# Shaping an antibody interface against the RimO TRAM domain

The target was the TRAM domain of ribosomal protein uS12 methylthiotransferase RimO from Psychrobacter cryohalolentis, and the binder was an antibody Fv.

Target sequence: QEKIGKTLMVLVDEIDREEGVAICRSYADAPEIDGHVYVDDIDAHVKVGQFLTVTIDDASEYDLFASYKG

Starting heavy-chain and light-chain sequences: VH: QVQLVQSGAEVKKPGASVKVSCKASGYIFGNYHINWVRQAPGQGLEWMGDILNVRGKTQYDKKFQGRVTMTRDTSISTAYMELSRLRSDDTAVYYCARTRPTRNGKTSMDVWGQGTTVTVSS VL: DIQMTQSPSFLSASVGDRVTITCRASQGINSYLAWYQQKPEKAPKRLIYAASNLVSGVPSRFSGSGSGTEFTLTISSLQPEDFATYYCQQYKSRLFTFGQGTKLEIK

A model of the two together, with the target as the first chain:
């Protein structure tokens, strides 16, 4: 996916606390993103409804992935 | 609370089809995938396939390819599994279970439905 | 396909016993293995993911270990509610497969 290395602002929709992942959607600045952005390694401060700025470090056919930098 | 609630028991004759539903609640349906797993009486668990709830893309185990169709209706947060040309050895409990998308596709089933008993007899 | 083989298939044990169930993969699966508990007429319940991570709310007497091709589930002091059938499942491949199950019954 051509989005690896891009910095996006994402909105946290849900959190998988068991595995430490925020399930996010892209916000306004990347409307062409067709899937979700999964942000792993989150800590307890990350909440549903929060905006995060993340750098995309992996992708699948439909989804993008990043790591939380805290 | 996260739940998967399945449709009720079915009794079918050989050659018929069955369609089992799995209604999700307590989470955003499109954020997860739905798997179907069956268990014949006294036997172990057998994965049948999955459906990616956002796109509806499916993957089936070769054993069921050509007889199984998995679909979903995102407006009512419900997944379906239809198995056609039923045989007596399709008698089993059919479960739905969810998985989350991951970087490398490595994911396990964190929530299971209660199961739907399908009996195929003449 | 990755085949999963559990041993033993059947185990009889007493309350308070330490029990160990093993699962062998036909090829390396790193640590992409989950353990499930299933009681009669109930859906499976995930106990452990990633070989050794205990699911929140599962009692600490359950533990998992292993990597590669050999994995174990251990119950350190068996309780009455632990009599059930246990399944391992590999998720290294998206074509998921389960072990055949280990039925744990009261002696």
């Amino acid at each position: 996916q051509e989005k690896i290395g891009k910095t996006l602002m994402v909105l946290v929709d849900e959190i998988d606390r068991e595995e430490g992942v925020a399930i996010c959607r892209s916000y306004a600045d990347a409307p062409e993103i067709d899937g979700h952005v999964y942000v792993d390694d989150i800590d307890a401060h990350v909440k549903v409804g929060q905006f995060l700025t993340v750098t995309i470090d992996d992708a699948s056919e439909y989804d993008l992935f990043a790591s939380y930098k805290g | 609370q996260v739940q998967l609630v399945q449709s009720g028991a079915e009794v079918k004759k050989p050659g018929a089809s069955v369609k089992v539903s799995c209604k999700a609640s307590g989470y955003i349906f499109g954020n997860y995938h739905i798997n179907w797993v069956r268990q014949a009486p006294g036997q172990g668990l057998e994965w049948m396939g999955d459906i990616l709830n956002v796109r509806g893309k499916t993957q089936y185990d070769k054993k069921f390819q050509g007889r199984v169709t998995m679909t979903r209706d995102t407006s009512i947060s419900t997944a379906y599994m239809e198995l056609s040309r039923l045989r007596s050895d399709d008698t089993a409990v059919y479960y739905c279970a969810r998985t989350r998308p991951t970087r490398n596709g490595k994911t396990s089933m964190d929530v299971w439905g209660q199961g739907t008993t399908v009996t195929v007899s003449s | 396909d990755i085949q999963m083989t559990q041993s033993p298939s059947f185990l009889s044990a007493s309350v308070g016993d330490r029990v160990t169930i093993t699962c062998r993969a036909s090829q390396g699966i790193n640590s992409y293995l989950a353990w499930y508990q299933q009681k009669p007429e109930k859906a499976p319940k995930r106990l452990i993911y990633a070989a050794s991570n205990l699911v929140s709310g599962v009692p600490s007497r359950f533990s998992g270990s292993g990597s590669g091709t050999e994995f174990t589930l251990t119950i350190s002091s068996l309780q009455p509610e632990d009599f059930a059938t246990y399944y391992c499942q590999q998720y290294k491949s998206r074509l998921f497969t389960f072990g055949q199950g280990t039925k744990l019954e009261i002696k």

Nothing was tested in the laboratory: all structures and effects on binding were computed. Residues are numbered sequentially along each chain, not by an antibody numbering scheme.

The site was an acidic surface of strands and loops. In the heavy chain, CDR-H1 lay against target Asp13, Glu14, Ile23 and His36, while CDR-H2 met target Asp34, Glu61 and Tyr62. CDR-H3 reached from target Asp16 across Tyr38 to Asp40, Asp57 and Phe65. The light chain met the target loop carrying Glu18 and Glu19.

Each design was built on and compared with the baseline, meaning the best design up to that point.

## Contacts from CDR-H1, CDR-H3 and CDR-L2

The first design carried heavy-chain I28P. Ile28 had rested against target Asp13 and Glu14, with a hydrogen bond from its backbone to Glu14. Predicted affinity was far lower, and no reliable structure of the complex emerged. Proline lacks an amide hydrogen and restricts the backbone, so it may have removed that bond or bent the loop.

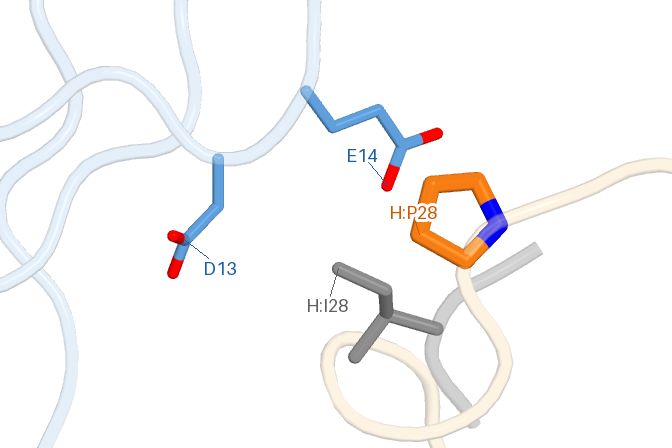
Heavy-chain I28P, with the old side chain in gray, the new one in orange, and target Asp13 and Glu14 in blue. Each close-up shows one of several predicted models, with close polar atoms joined by dashes; the text follows the consensus of the predictions, so the two can differ.

Heavy-chain Y32N and R103K were tried together. Tyr32 had leaned on target Ile23. Arg103 had formed salt bridges with target Asp40 and Asp57, lain against Phe65, and hydrogen-bonded to Ser67 and the Ala66 backbone. The pair came out far behind in the prediction, with its contacts unresolved. Lysine keeps the charge but lacks arginine's broad, flat hydrogen-bonding group, and asparagine offers less packing surface than tyrosine. Either loss could have been responsible.

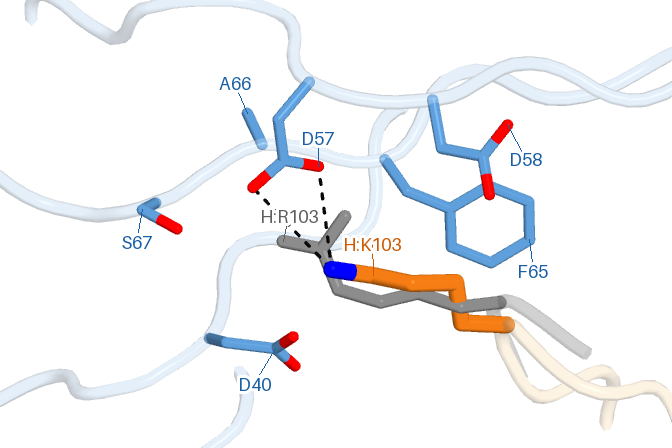
Heavy-chain R103K among target Asp40, Asp57, Phe65, Ala66 and Ser67.

The next design combined heavy-chain T102K with light-chain S56H. Thr102 had only grazed target Phe65, whereas Ser56 had hydrogen-bonded to target Glu18 through both backbone and side chain. This was a poorer predicted binder, and its placement was uncertain. Losing the serine hydroxyl or crowding CDR-H3 might have outweighed any benefit of extra positive charge near an acidic surface.

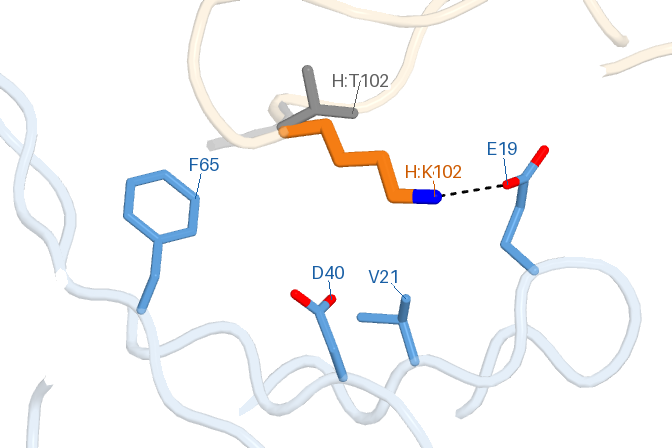
Heavy-chain T102K with target Glu19, Val21, Asp40 and Phe65.

Heavy-chain T102P changed the same threonine, with its faint contact to target Phe65, on its own. The substitution was predicted to be strongly deleterious. There was no dependable structure, and so small a contact did not explain the drop. A proline directly after heavy-chain Pro101 may have distorted the loop that positioned Arg103.

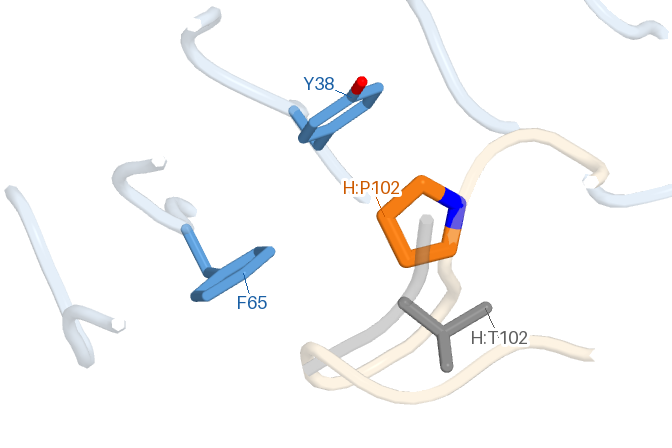
Heavy-chain T102P with target Tyr38 and Phe65.

## CDR-H1 around target Glu14 and His36

Heavy-chain G30Y put an aromatic ring where glycine had scarcely reached target His36. It was predicted to be neutral and was not kept. The tyrosine did pack against His36, but the added contact perhaps only offset the cost of replacing a flexible glycine.

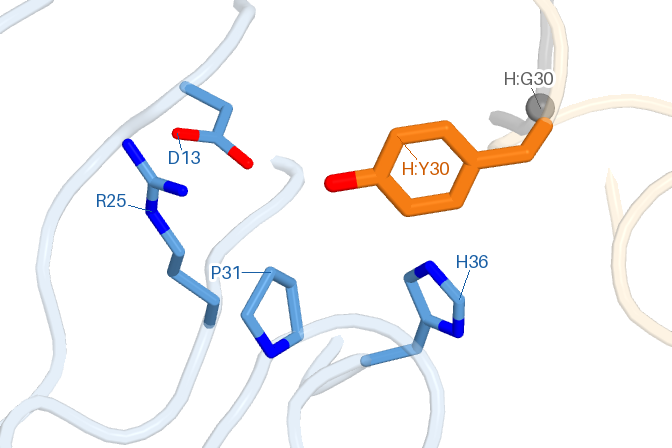
Heavy-chain G30Y with target Asp13, Arg25, Pro31 and His36.

Another design paired heavy-chain N31Y and R103P. Asn31 had hydrogen-bonded to target Glu14 and His36, touched Ile23, and bonded through its backbone to Tyr38. Arg103 had bridged target Asp40 and Asp57. Together the substitutions were expected to reduce affinity sharply, and the new contacts could not be assigned. Both removed polar groups with specific partners, and proline may also have reshaped CDR-H3, but their effects could not be separated.

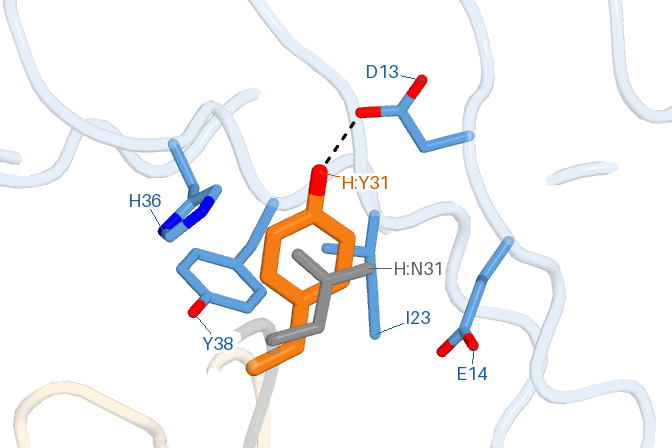
Heavy-chain N31Y with target Asp13, Glu14, Ile23, His36 and Tyr38.

Heavy-chain N31I exchanged the amide that had bonded to target Glu14 and His36 for a hydrocarbon of similar size. Predicted affinity was lower. Although the complex could not be modelled reliably, an isoleucine side chain cannot form hydrogen bonds, which suggested that polar pairing mattered more here than hydrophobic contact with target Ile23.

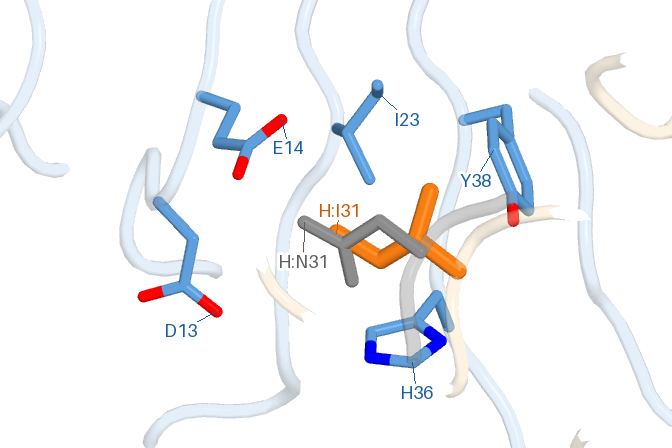
Heavy-chain I31 replacing Asn31 (N31I), with target Glu14, Ile23, His36 and Tyr38.

Heavy-chain I28Y enlarged the residue that had lain against target Asp13 and Glu14. The design came out behind in the prediction, without a clear binding arrangement. Tyrosine, unlike proline, keeps the backbone amide hydrogen, so side-chain shape probably mattered at this position too.

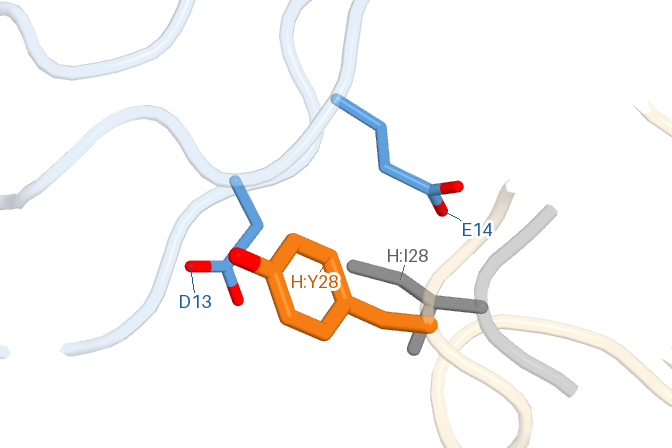
Heavy-chain I28Y beside target Asp13 and Glu14.

## The CDR-H3 arginines and the flanking loops

Heavy-chain R100Y and P101I altered adjacent residues. Arg100 had made salt bridges with target Asp16 and Glu19 while lying over Val21 and Ile23, and Pro101 had sat against target Tyr38. The combination was predicted to be deleterious, and its geometry remained uncertain. Lost charge pairing, a looser loop, or both could have accounted for this.

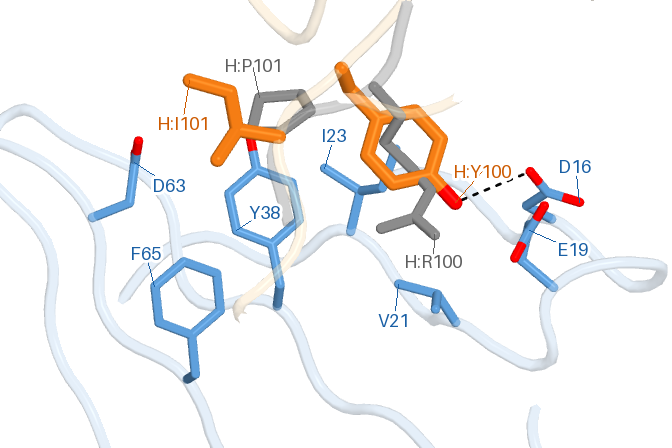
Heavy-chain R100Y and P101I with target Asp16, Glu19, Val21, Ile23 and Tyr38.

Heavy-chain R103Q changed only the arginine that had joined target Asp40, Asp57 and Phe65. This design was a much poorer predicted binder and gave no trustworthy view of its contacts. Glutamine can donate hydrogen bonds, but it is shorter and uncharged, so polarity alone seemed insufficient between the aspartates.

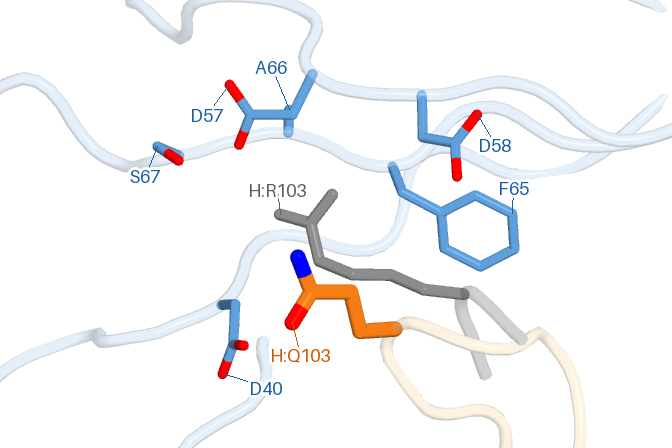
Heavy-chain R103Q among target Asp40, Asp57, Phe65, Ala66 and Ser67.

Heavy-chain R103V replaced the same salt-bridging arginine with a small, branched hydrophobic residue. Predicted affinity was far lower, and the binder could not be placed with confidence. Valine presumably could neither satisfy the target aspartates nor reproduce the long contact along Phe65. Every design lacking Arg103 had fallen far behind, consistent with a need for both charge and reach.

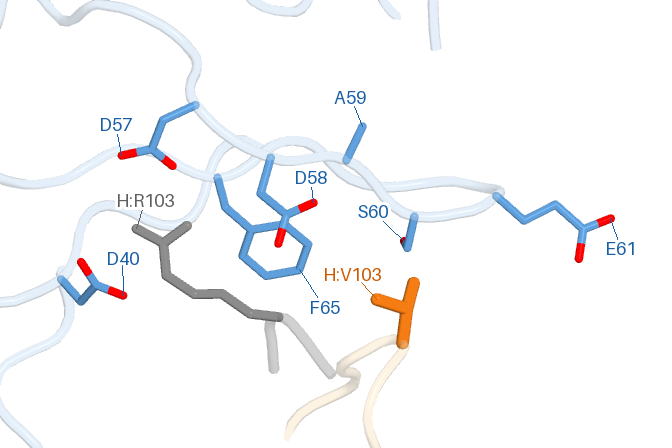
Heavy-chain R103V laid onto the earlier design's pose, with target Asp40, Asp57, Asp58, Glu61 and Phe65.

Heavy-chain I28N was then combined with light-chain S56K. Ile28 had contacted target Asp13 and Glu14, and Ser56 had hydrogen-bonded to target Glu18. The pair was expected to reduce affinity. No reliable structure showed whether the lysine reached Glu18. Weaker packing at heavy-chain position 28 or loss of the serine's short hydrogen bond were both plausible causes.

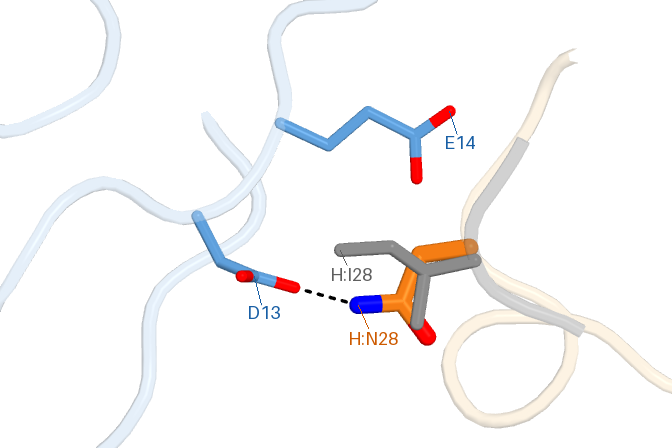
Heavy-chain I28N beside target Asp13 and Glu14.

## CDR-H2, CDR-H3 and CDR-L1

Heavy-chain V54N changed a valine that had only brushed target His36. The substitution was predicted to be beneficial, and this design replaced the starting sequence as the baseline. Asn54 made similarly marginal contact with His36, so the contacts did not explain the gain. Asparagine may have better suited the loop's conformation or its polar surroundings.

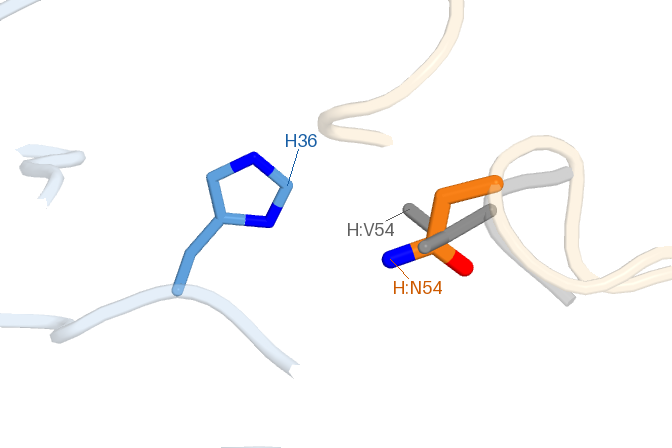
Heavy-chain V54N beside target His36.

On that baseline, heavy-chain P101I was tried alone, replacing the ring that had rested on target Tyr38. It came out far behind in the prediction, with no well-defined complex. Proline probably helped hold CDR-H3 in shape between its arginines. The earlier pairing with R100Y had shown a smaller drop, but the different baselines prevented a direct comparison.

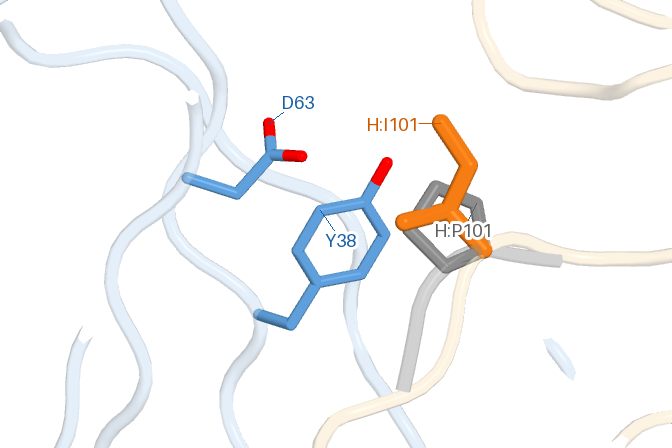
Heavy-chain P101I with target Tyr38 and Asp63.

Heavy-chain L52N and R55Y came next. Both original residues had packed against target Tyr62. Arg55 had also touched target Asp34 and hydrogen-bonded to its backbone, although their salt bridge in the starting design was absent from this baseline. Predicted affinity was higher, and both substitutions joined V54N in the baseline. Tyr55 kept the backbone hydrogen bond and the Tyr62 contact, while Asn52 hardly reached Tyr62. Packing between aromatic rings may have suited this patch, but neither substitution was tested alone.

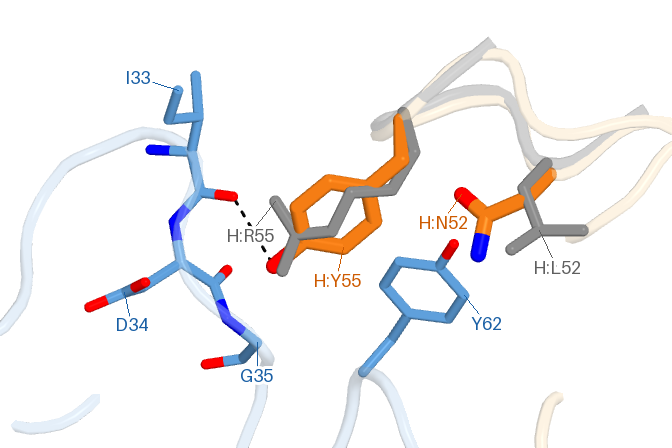
Heavy-chain R55Y and L52N with target Ile33, Asp34, Gly35 and Tyr62.

Light-chain Y32N altered a CDR-L1 residue that had made no persistent contact with the target. It was expected to enhance affinity and was carried forward. Asn32 made no stable contact either, but the heavy-chain contacts shifted. Arg100 gained packing against target Asp16, Pro101 against target Asp63, and Arg103 against target Asp58. Meanwhile, Arg100 lost its packing against target Ile23 and Tyr38, and Tyr55 lost its hydrogen bond to the target Asp34 backbone. The effect was probably indirect, with the smaller side chain perhaps letting CDR-H3 settle differently.

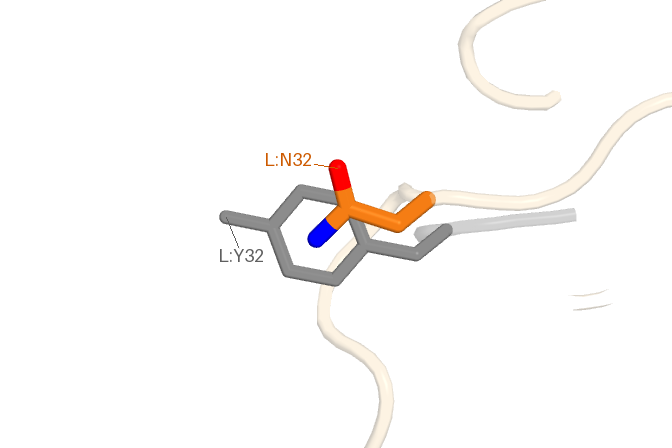
Light-chain Y32N, with no target residue close enough to be drawn.

## The whole interface

The best design carried heavy-chain L52N, V54N and R55Y together with light-chain Y32N. It was a far better predicted binder than the start, and its interface was modelled with moderate confidence.

Final sequences: VH: QVQLVQSGAEVKKPGASVKVSCKASGYIFGNYHINWVRQAPGQGLEWMGDINNNYGKTQYDKKFQGRVTMTRDTSISTAYMELSRLRSDDTAVYYCARTRPTRNGKTSMDVWGQGTTVTVSS VL: DIQMTQSPSFLSASVGDRVTITCRASQGINSNLAWYQQKPEKAPKRLIYAASNLVSGVPSRFSGSGSGTEFTLTISSLQPEDFATYYCQQYKSRLFTFGQGTKLEIK

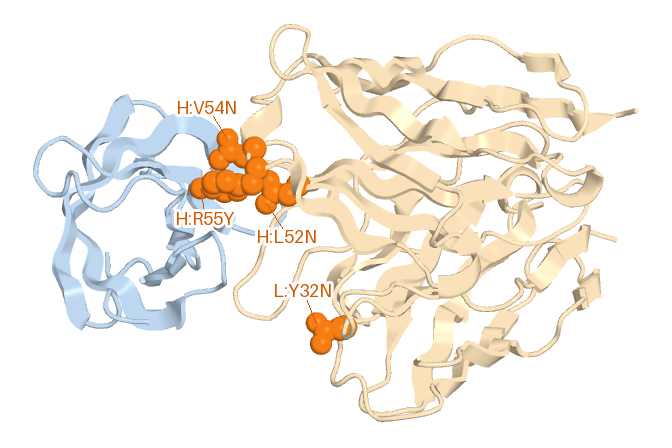
The final complex, with the target in pale blue, the binder in pale orange, and side chains that differ from the start as orange spheres.

The predictions favored positive charge placed against particular target carboxylates. The clearest case was heavy-chain Arg103, between target Asp40 and Asp57, where glutamine and valine each cost a great deal. Heavy-chain Arg100 paired with target Asp16 and Glu19, though it was never changed alone. Heavy-chain Lys57 and light-chain Arg46, neither of them varied, paired with target Glu61 and Glu19 respectively.

Around those charges, the predictions favored closely fitted side chains. In the heavy chain, these were isoleucine at 28, a hydrogen-bonding asparagine at 31 and proline at 101, with Tyr32 retained against target Ile23. Light-chain Tyr49 and Ser56 supplied hydrogen bonds to target Glu18. The preferred CDR-H2 combined Asn52 with an aromatic Tyr55 on target Tyr62, and its Asn54 packed against target His36 in the final model. At light-chain position 32, asparagine was favored over tyrosine.

The predictions argued against proline at heavy-chain positions 28 and 102, a bulky ring at 28, a hydrophobic replacement for Asn31, and the loss of Pro101 or Arg103. They also gave no support to adding lysines simply because the target was acidic. Above all, they favored keeping the shape of CDR-H3, with its arginines facing the target's carboxylates.